# Point Mutations in a Minibinder Against a DUF4288 Domain-Containing Protein

The target is a DUF4288 domain-containing protein from Xanthomonadales, and the binder is a 72-residue minibinder.

Target sequence: MNNFIFHTYMVGRYYPEREDVWEENIRIYKAVSLEAARSRAMVDATADEIVYQTADGYELSWKVYSISLIKELIDDALDGVEVFSRSLLNNEAKSLQRKIEP

Starting binder sequence: MLEGIKAMLEQGLKFAGGDESPRAVLRVFRPLKVSVFEELEEDPNSEELKEIFAQVEELIEETEREAAEERR

In silico complex, binder last:
Amino acid sequence: MNNFIFHTYMVGRYYPEREDVWEENIRIYKAVSLEAARSRAMVDATADEIVYQTADGYELSWKVYSISLIKELIDDALDGVEVFSRSLLNNEAKSLQRKIEP
Amino acid sequence: MLEGIKAMLEQGLKFAGGDESPRAVLRVFRPLKVSVFEELEEDPNSEELKEIFAQVEELIEETEREAAEERR
């Protein structure tokens, strides 16, 4: 079995209409194949969907937006192994380092 | 806003007692904590809001532990 690293985007959509909210997460799946890992990633992401009323009176619906393979790790040695790497432009890096708003 | 906060808390508790994943439940409790905090800034002496804030903090910790236990 190999380890498959998946990047999931979830999007929260409001009713009445409001600016979308987003969440990303990264998960590792030990599976016999890419197809098996992707299936598990989709099942988990779907199980994480939820709809509720916010305190200020909106309905917020969280749905899976996308699931992507980041990489496949061929061995089981995880100490010091890079699981995710992203090149950023200077402005992108500065944007990510700003105070995160709620 | 207090009534909306209570309604949102009730929903989160229902989900936590049901089949919803702990990670989905956190998507309710974490924003709820923010809403309660903001309301507390406007009414800092509200005993009820203080109690709700403490309850939501404990629920988040509990739910985070459950999410970690389901990681497999």

The structures and effects described here were computed by a prediction model, not measured, and may not reflect real binding.

1. The first candidate took the starting design as its template and carried two mutations, V34I in the binder's second helix and R71N in its third. Neither Val34 nor Arg71 had a steady contact with the target. Predicted binding was unchanged. Ile34 and Asn71 made no steady contact either, so the swaps probably had little at the interface to alter. The template stayed as it was.

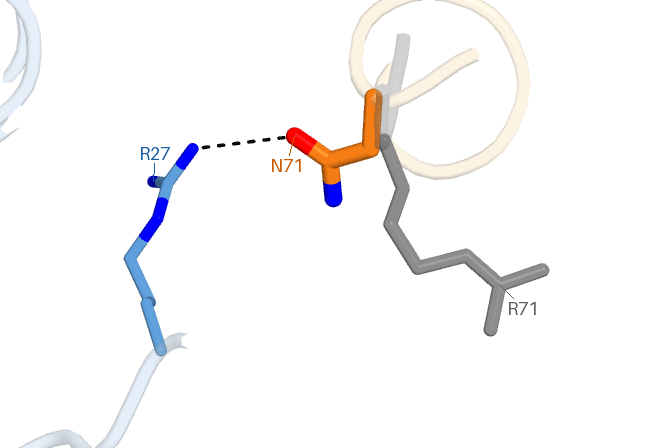
Close-up of R71N, with the old side chain in gray, the new one in orange and the target's Arg27 in blue. The close-ups each come from a single predicted structure, whose polar contacts are dashed; the description keeps to bonds found in a majority of the models.

2. The next candidate, built on the same template, combined E20G with V34I. The binder's Glu20 sits in the loop before the second helix, where it made only slight contact with the target's Glu49 and Ile50; Val34 again touched nothing steadily. In the prediction the candidate came out level with the template, which was kept. Gly20 has no side chain and lost even the slight contact, while Ile34 remained without one. Glu20 had probably been contributing little, which is plausible for an acidic residue beside the target's own acidic Glu49.

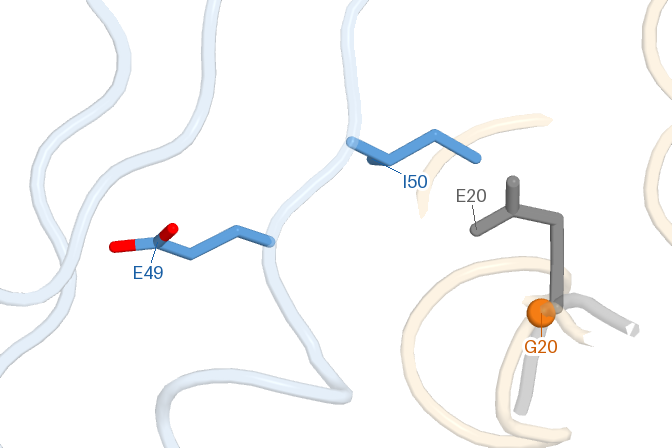
Close-up of E20G, with the target's Glu49 and Ile50.

3. Here a single mutation, M1Y, was made at the start of the binder chain. Met1 lies in a loop, and its flexible, nonpolar side chain rested against the target's Ala55 and Asp56. The mutation was expected to reduce affinity by a large margin, and the template was retained. Tyr1 kept only a marginal contact with Ala55 and none with Asp56. The lost contact is the likeliest reason, although it seems a modest change for so large an effect.

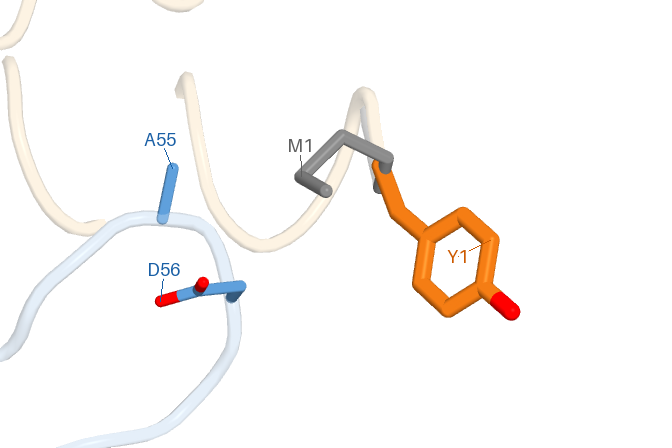
Close-up of M1Y, with the target's Ala55 and Asp56.

4. The mutation R27K exchanged one positively charged side chain for another in the middle of the binder's second helix. Arg27 of the binder lay against the target's Met10 and Trp62, formed a salt bridge with Glu23, and hydrogen-bonded through its side chain to the backbone of Asp48; its own backbone hydrogen-bonded to Tyr52. Predicted binding was improved, and R27K was carried forward into the template. Lys27 kept the salt bridge, the backbone hydrogen bond and both nonpolar neighbors. It gave up the bond to Asp48 but now also touched Ile50 and lay closer along Glu23. Perhaps the added contact outweighed the lost hydrogen bond. Nearby, the binder's Ser21 gained contact with the target's Ala47.

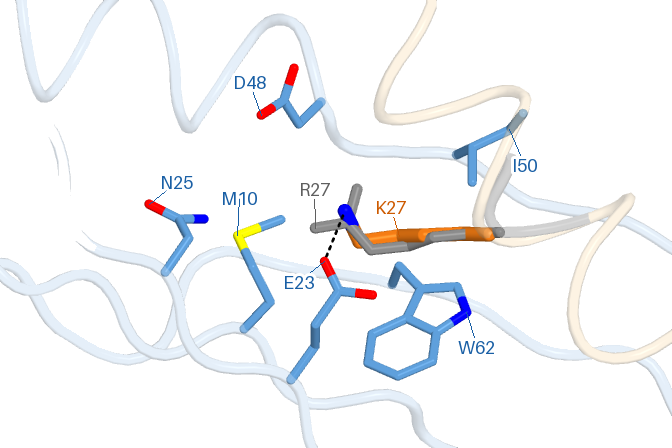
Close-up of R27K, with the target's Met10, Glu23, Asn25, Asp48, Ile50 and Trp62.

5. With Lys27 now in the template, the mutation R23K was made one helical turn earlier. The binder's Arg23 formed a salt bridge with the target's Asp48 and also lay against the target's Arg27, a neighbor of like charge. By the score, the candidate was neither superior nor inferior, and the template stood. Lys23 still touched Asp48 but placed its salt bridge on Glu23 instead, and the binder's Phe15 lost its contact with Tyr52. One acidic partner had replaced another, which may be why the prediction barely moved.

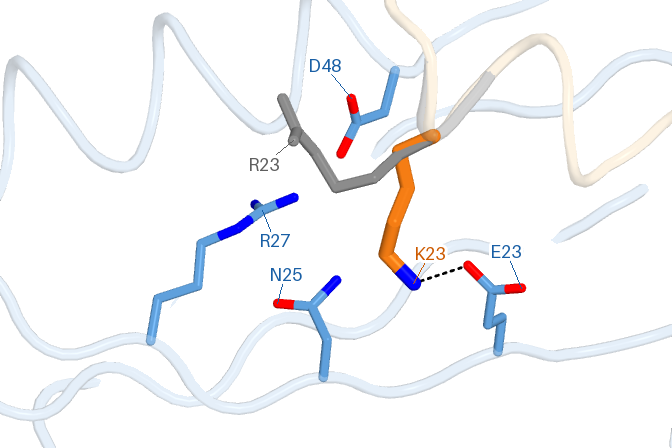
Close-up of R23K, with the target's Glu23, Asn25, Arg27 and Asp48.

6. F15Y added a hydroxyl group to an aromatic ring in the binder's first helix. Phe15 had been packed against the target's Ile50 and Tyr52. Affinity was expected to stay the same, so the mutation was not adopted. Tyr15 remained against Ile50 and gained a side-chain hydrogen bond to the backbone of Val51, but it no longer touched Tyr52. The gain and the loss may have offset each other.

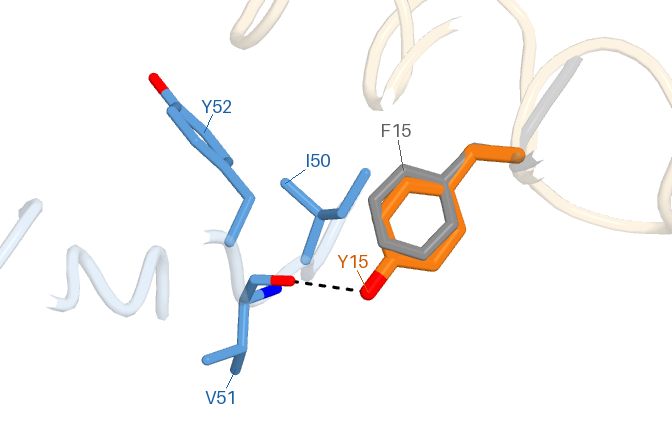
Close-up of F15Y, with the target's Ile50, Val51 and Tyr52.

7. The mutation K27W returned to position 27 and put a large, uncharged aromatic side chain there. Lys27 was in contact with the target's Met10, Glu23, Ile50 and Trp62, held a salt bridge with Glu23, and hydrogen-bonded through its backbone to Tyr52. The candidate came out far behind in the prediction, and Lys27 was kept. The model could not place Trp27 with confidence, so no new contacts can be described. Tryptophan carries no positive charge to pair with Glu23, which probably accounts for part of the loss.

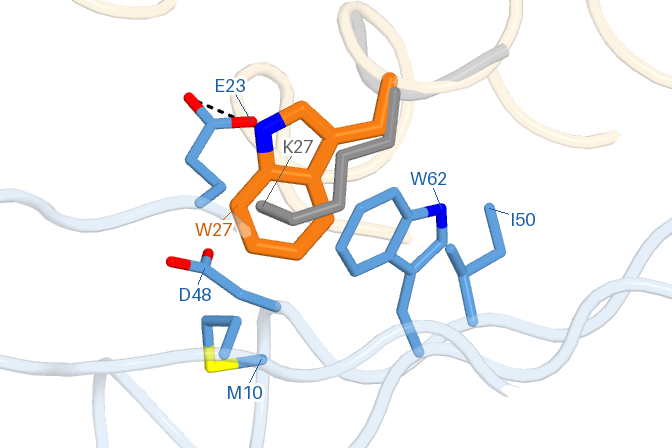
Close-up of K27W, with the target's Met10, Glu23, Asp48, Ile50 and Trp62.

8. A24W replaced one of the smallest side chains with the largest. Ala24, in the binder's second helix, sat directly against the target's Asp48 and Ile50. Predicted binding was greatly reduced, and the template did not change. No reliable position emerged for Trp24. The likely problem is size: a residue already in close contact as alanine may leave little room for a bulky ring system.

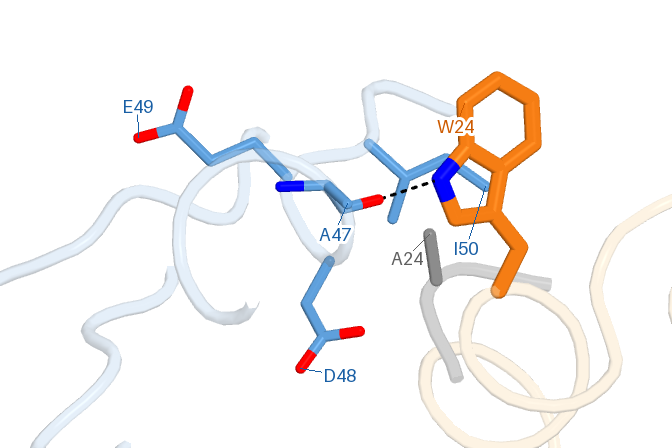
Close-up of A24W, with the target's Ala47, Asp48, Glu49 and Ile50.

9. Two mutations were made together, M8Q in the first helix and S21T in the loop before the second. The binder's Met8 lay against the target's Tyr52, Thr54 and Ala55. Ser21 touched Ala47 and hydrogen-bonded both to its backbone and to Asp48. The candidate was superior by the score, and both mutations joined R27K in the template. Gln8 stayed against Tyr52 and Thr54 and formed a side-chain hydrogen bond to the backbone of Ala55. Thr21 kept its bond to Asp48 and its contact with Ala47 but lost the backbone bond there. The polar Gln8 may have helped by adding a hydrogen bond, but the pair was never separated, so the credit cannot be assigned.

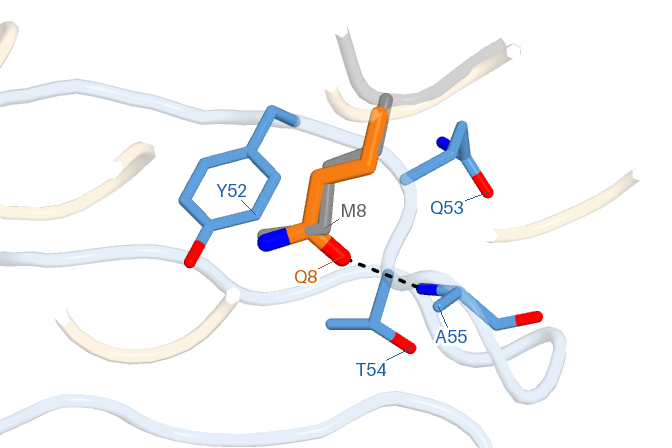
Close-up of M8Q, with the target's Tyr52, Gln53, Thr54 and Ala55.

10. The next pair was Q8W and R71N. Gln8 had the contacts just described. Arg71, in the third helix, now formed a salt bridge with the target's Asp44, though it also lay near two like charges, the target's Arg27 and Arg40. The pair was expected to reduce affinity, and the template was retained. Trp8 touched Tyr52, Thr54 and Ala55 but lacked the hydrogen bond, while Asn71 had no steady contact. Elsewhere, the binder's Arg30 gained a salt bridge with Glu23, and Lys27 lost contact with Ile50. The lost polar and charged interactions are a plausible cause, but the two mutations cannot be told apart.

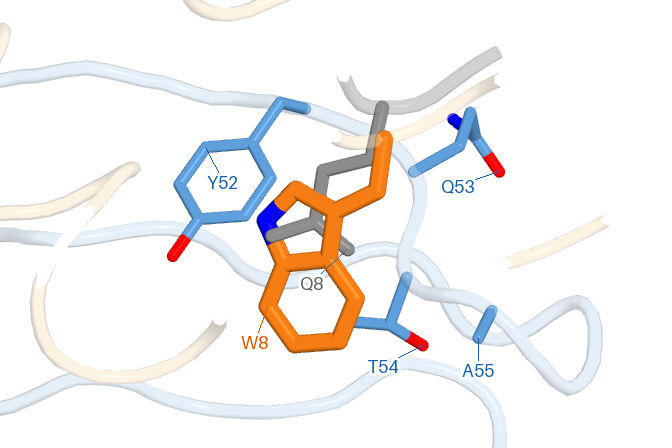
Close-up of Q8W, with the target's Tyr52, Gln53, Thr54 and Ala55.

11. F15D was paired with V34I. The binder's Phe15 lay against the target's Ile50 and Tyr52, and Val34 had no steady contact. This candidate was inferior by a wide margin in the prediction, so neither mutation was adopted. Asp15 kept contact with Ile50 only, and the binder's Gln11 lost both its contact with Gln53 and its hydrogen bond to that residue's backbone. Ile34 now touched the target's Ile100. A negative charge is a poor partner for nonpolar Ile50, and V34I had been neutral in two earlier pairs, so F15D is the likelier cause, though it was not tested alone.

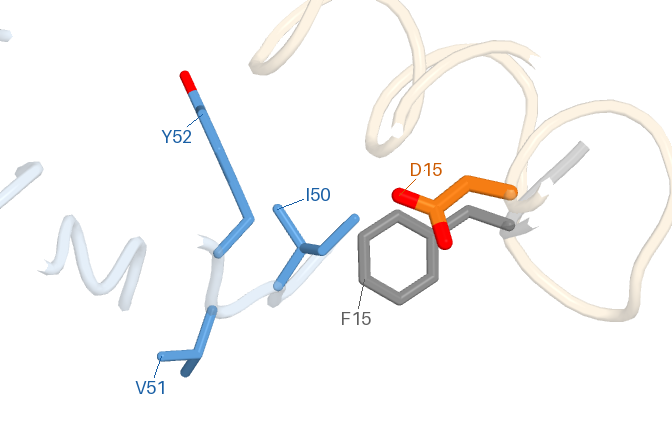
Close-up of F15D, with the target's Ile50, Val51 and Tyr52.

12. At position 24, A24E introduced a longer, negatively charged side chain. Ala24 was still resting against the target's Asp48 and Ile50. Affinity was expected to fall sharply, and alanine stayed in the template. Glu24 had no dependable modelled position. Its size may again have been a problem, and its charge would also be unwelcome beside the acidic Asp48.

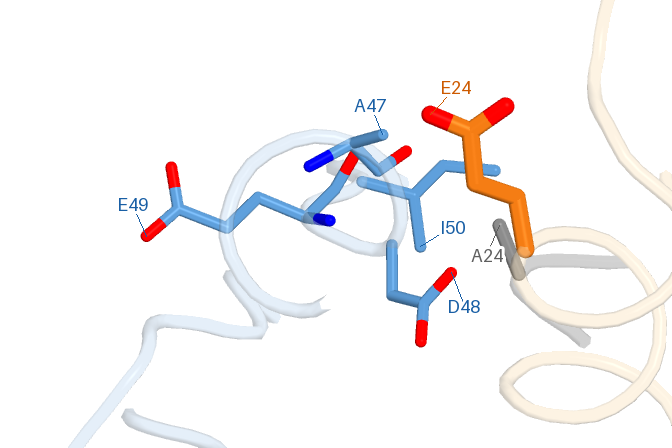
Close-up of A24E, with the target's Ala47, Asp48, Glu49 and Ile50.

13. E48D shortened an acidic side chain in the binder's third helix. Glu48 had no steady contact with the target. The prediction showed no real change, and the template was left alone. Asp48 of the binder was equally free of contacts, although the backbone of the binder's Arg72 gained a hydrogen bond to the target's Arg40. A change that preserves charge at a position away from the interface would be expected to matter little.

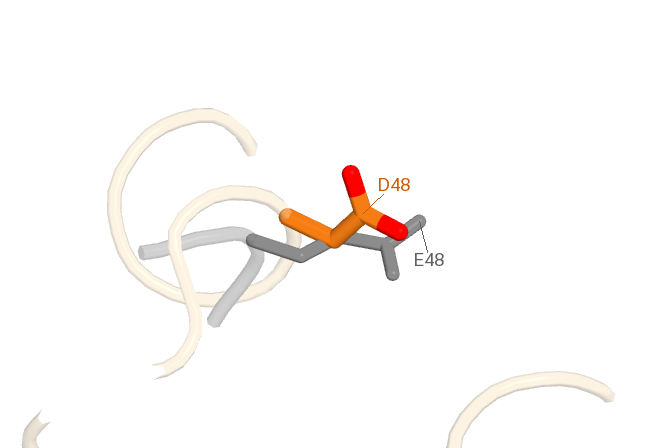
Close-up of E48D, with no target residue near enough to be drawn.

14. The mutation A24K placed a long, positively charged side chain where Ala24 met the target's Asp48 and Ile50. The candidate fell far behind the template in the prediction and was set aside. Lys24 could not be positioned confidently. Opposite charge might have been expected to suit Asp48, yet lysine fared badly, as glutamate and tryptophan had. Size is the feature common to all three, and so the likelier obstacle.

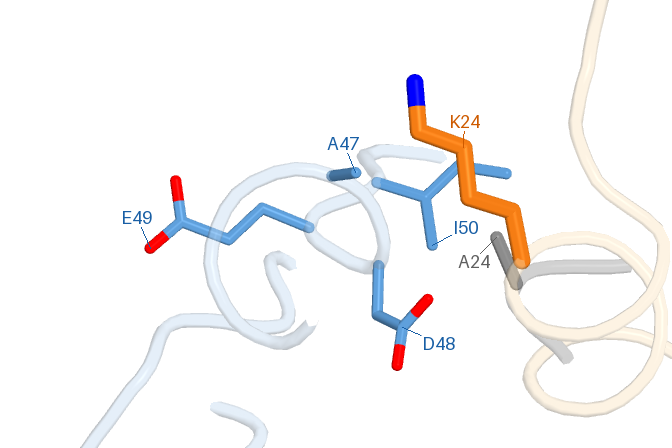
Close-up of A24K, with the target's Ala47, Asp48, Glu49 and Ile50.

15. R23N and V34I were combined in the second helix. The binder's Arg23 held its salt bridge with the target's Asp48 beside the like-charged Arg27, while Val34 made no steady contact. Predicted binding was unchanged, and so was the template. Asn23 still touched Asp48 but had no salt bridge, and Ile34 met nothing. Losing the attraction to Asp48 may have been balanced by relief from the target's Arg27.

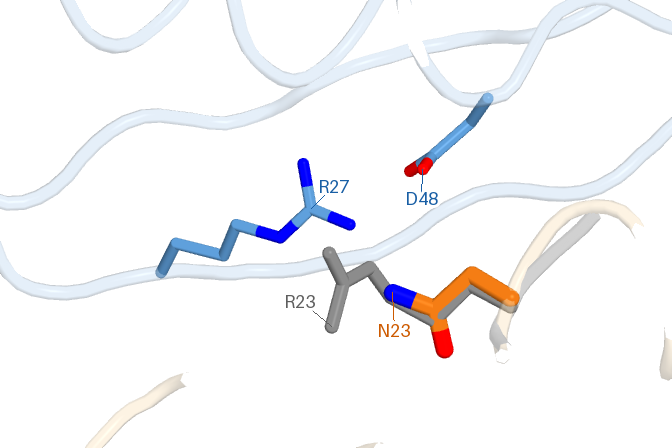
Close-up of R23N, made alongside V34I, with the target's Arg27 and Asp48.

16. R23N was then made alone, replacing the same salt bridge to the target's Asp48 and the same crowding against its Arg27. Once more the candidate matched the template, which remained in place. Asn23 kept its contact with Asp48, and the binder's Arg71 moved into contact with Asp44. This isolates the mutation: the charge at position 23 appears dispensable in the prediction, probably because its favorable and unfavorable neighbors nearly cancel.

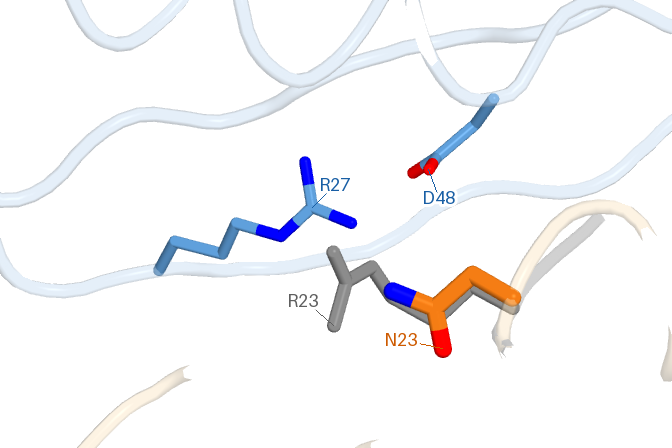
Close-up of R23N as a single mutation, with the target's Arg27 and Asp48.

17. I5L, in the first helix, was joined to R23N. The binder's Ile5 only grazed the target's Ala55, and Arg23 had its usual salt bridge with Asp48 and its like-charged neighbor Arg27. The score separated this candidate from the template by no meaningful amount, and neither mutation was kept. Leu5 made firmer contact with Ala55, while Asn23 touched Asp48 without a salt bridge. Exchanging one nonpolar side chain for another of equal size would be expected to have a small effect.

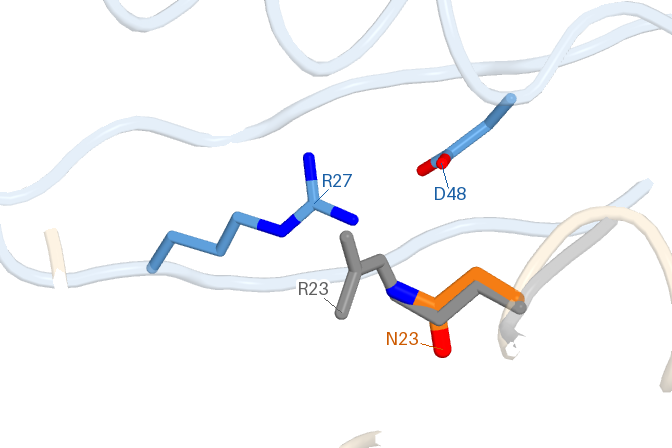
Close-up of R23N, made alongside I5L, with the target's Arg27 and Asp48.

The overall best was candidate 9, which carries R27K, M8Q and S21T. Its predicted binding is far better than that of the starting design, and its interface is modelled with confidence.

Final binder sequence: MLEGIKAQLEQGLKFAGGDETPRAVLKVFRPLKVSVFEELEEDPNSEELKEIFAQVEELIEETEREAAEERR

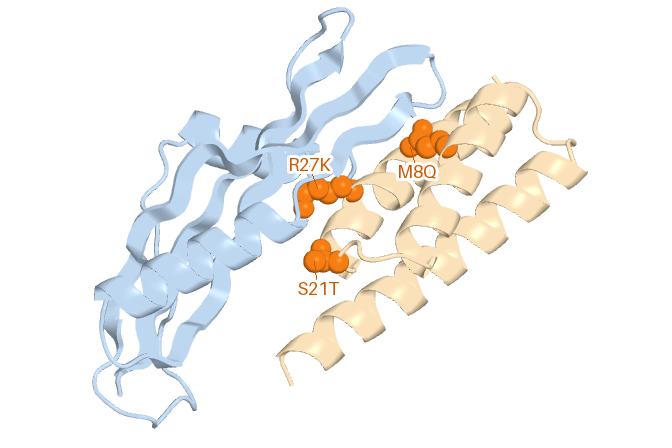
The whole final complex, with the target in pale blue, the binder in pale orange and the side chains that differ from the start as orange spheres.

What does this target want from a binder? The predictions favor a second helix that lies close to the target, with a small residue at position 24. Alanine fits against Asp48 and Ile50, whereas tryptophan, glutamate and lysine were all predicted to be much worse. At position 27 they favor lysine, which can pair with Glu23 while lying along Met10, Ile50 and Trp62. Arginine was predicted to be weaker there, and tryptophan far weaker.

On the first helix, position 15 suits an aromatic side chain against Ile50; phenylalanine and tyrosine scored alike, and aspartate should probably be avoided. Position 8 appears to suit glutamine, which reaches the backbone of Ala55, but its benefit was seen only together with S21T, and tryptophan's poorer showing came with R71N. Threonine at position 21 keeps a hydrogen bond to Asp48, with the same shared credit. At position 1, methionine is favored over tyrosine against Ala55 and Asp56.

Position 23 is tolerant: arginine, lysine and asparagine were predicted to be equivalent. Arg71 can pair with Asp44, but its value remains unsettled. Changes at positions 20, 34 and 48 made little predicted difference where the interface residues were otherwise left intact or changed neutrally, so they offer little leverage. Gln11 and Val28 also touch the target, at Gln53 and Tyr52, but were never varied. Overall, the predictions favor close nonpolar contact around Ile50 and positive charge near Glu23, and they warn against bulk at position 24.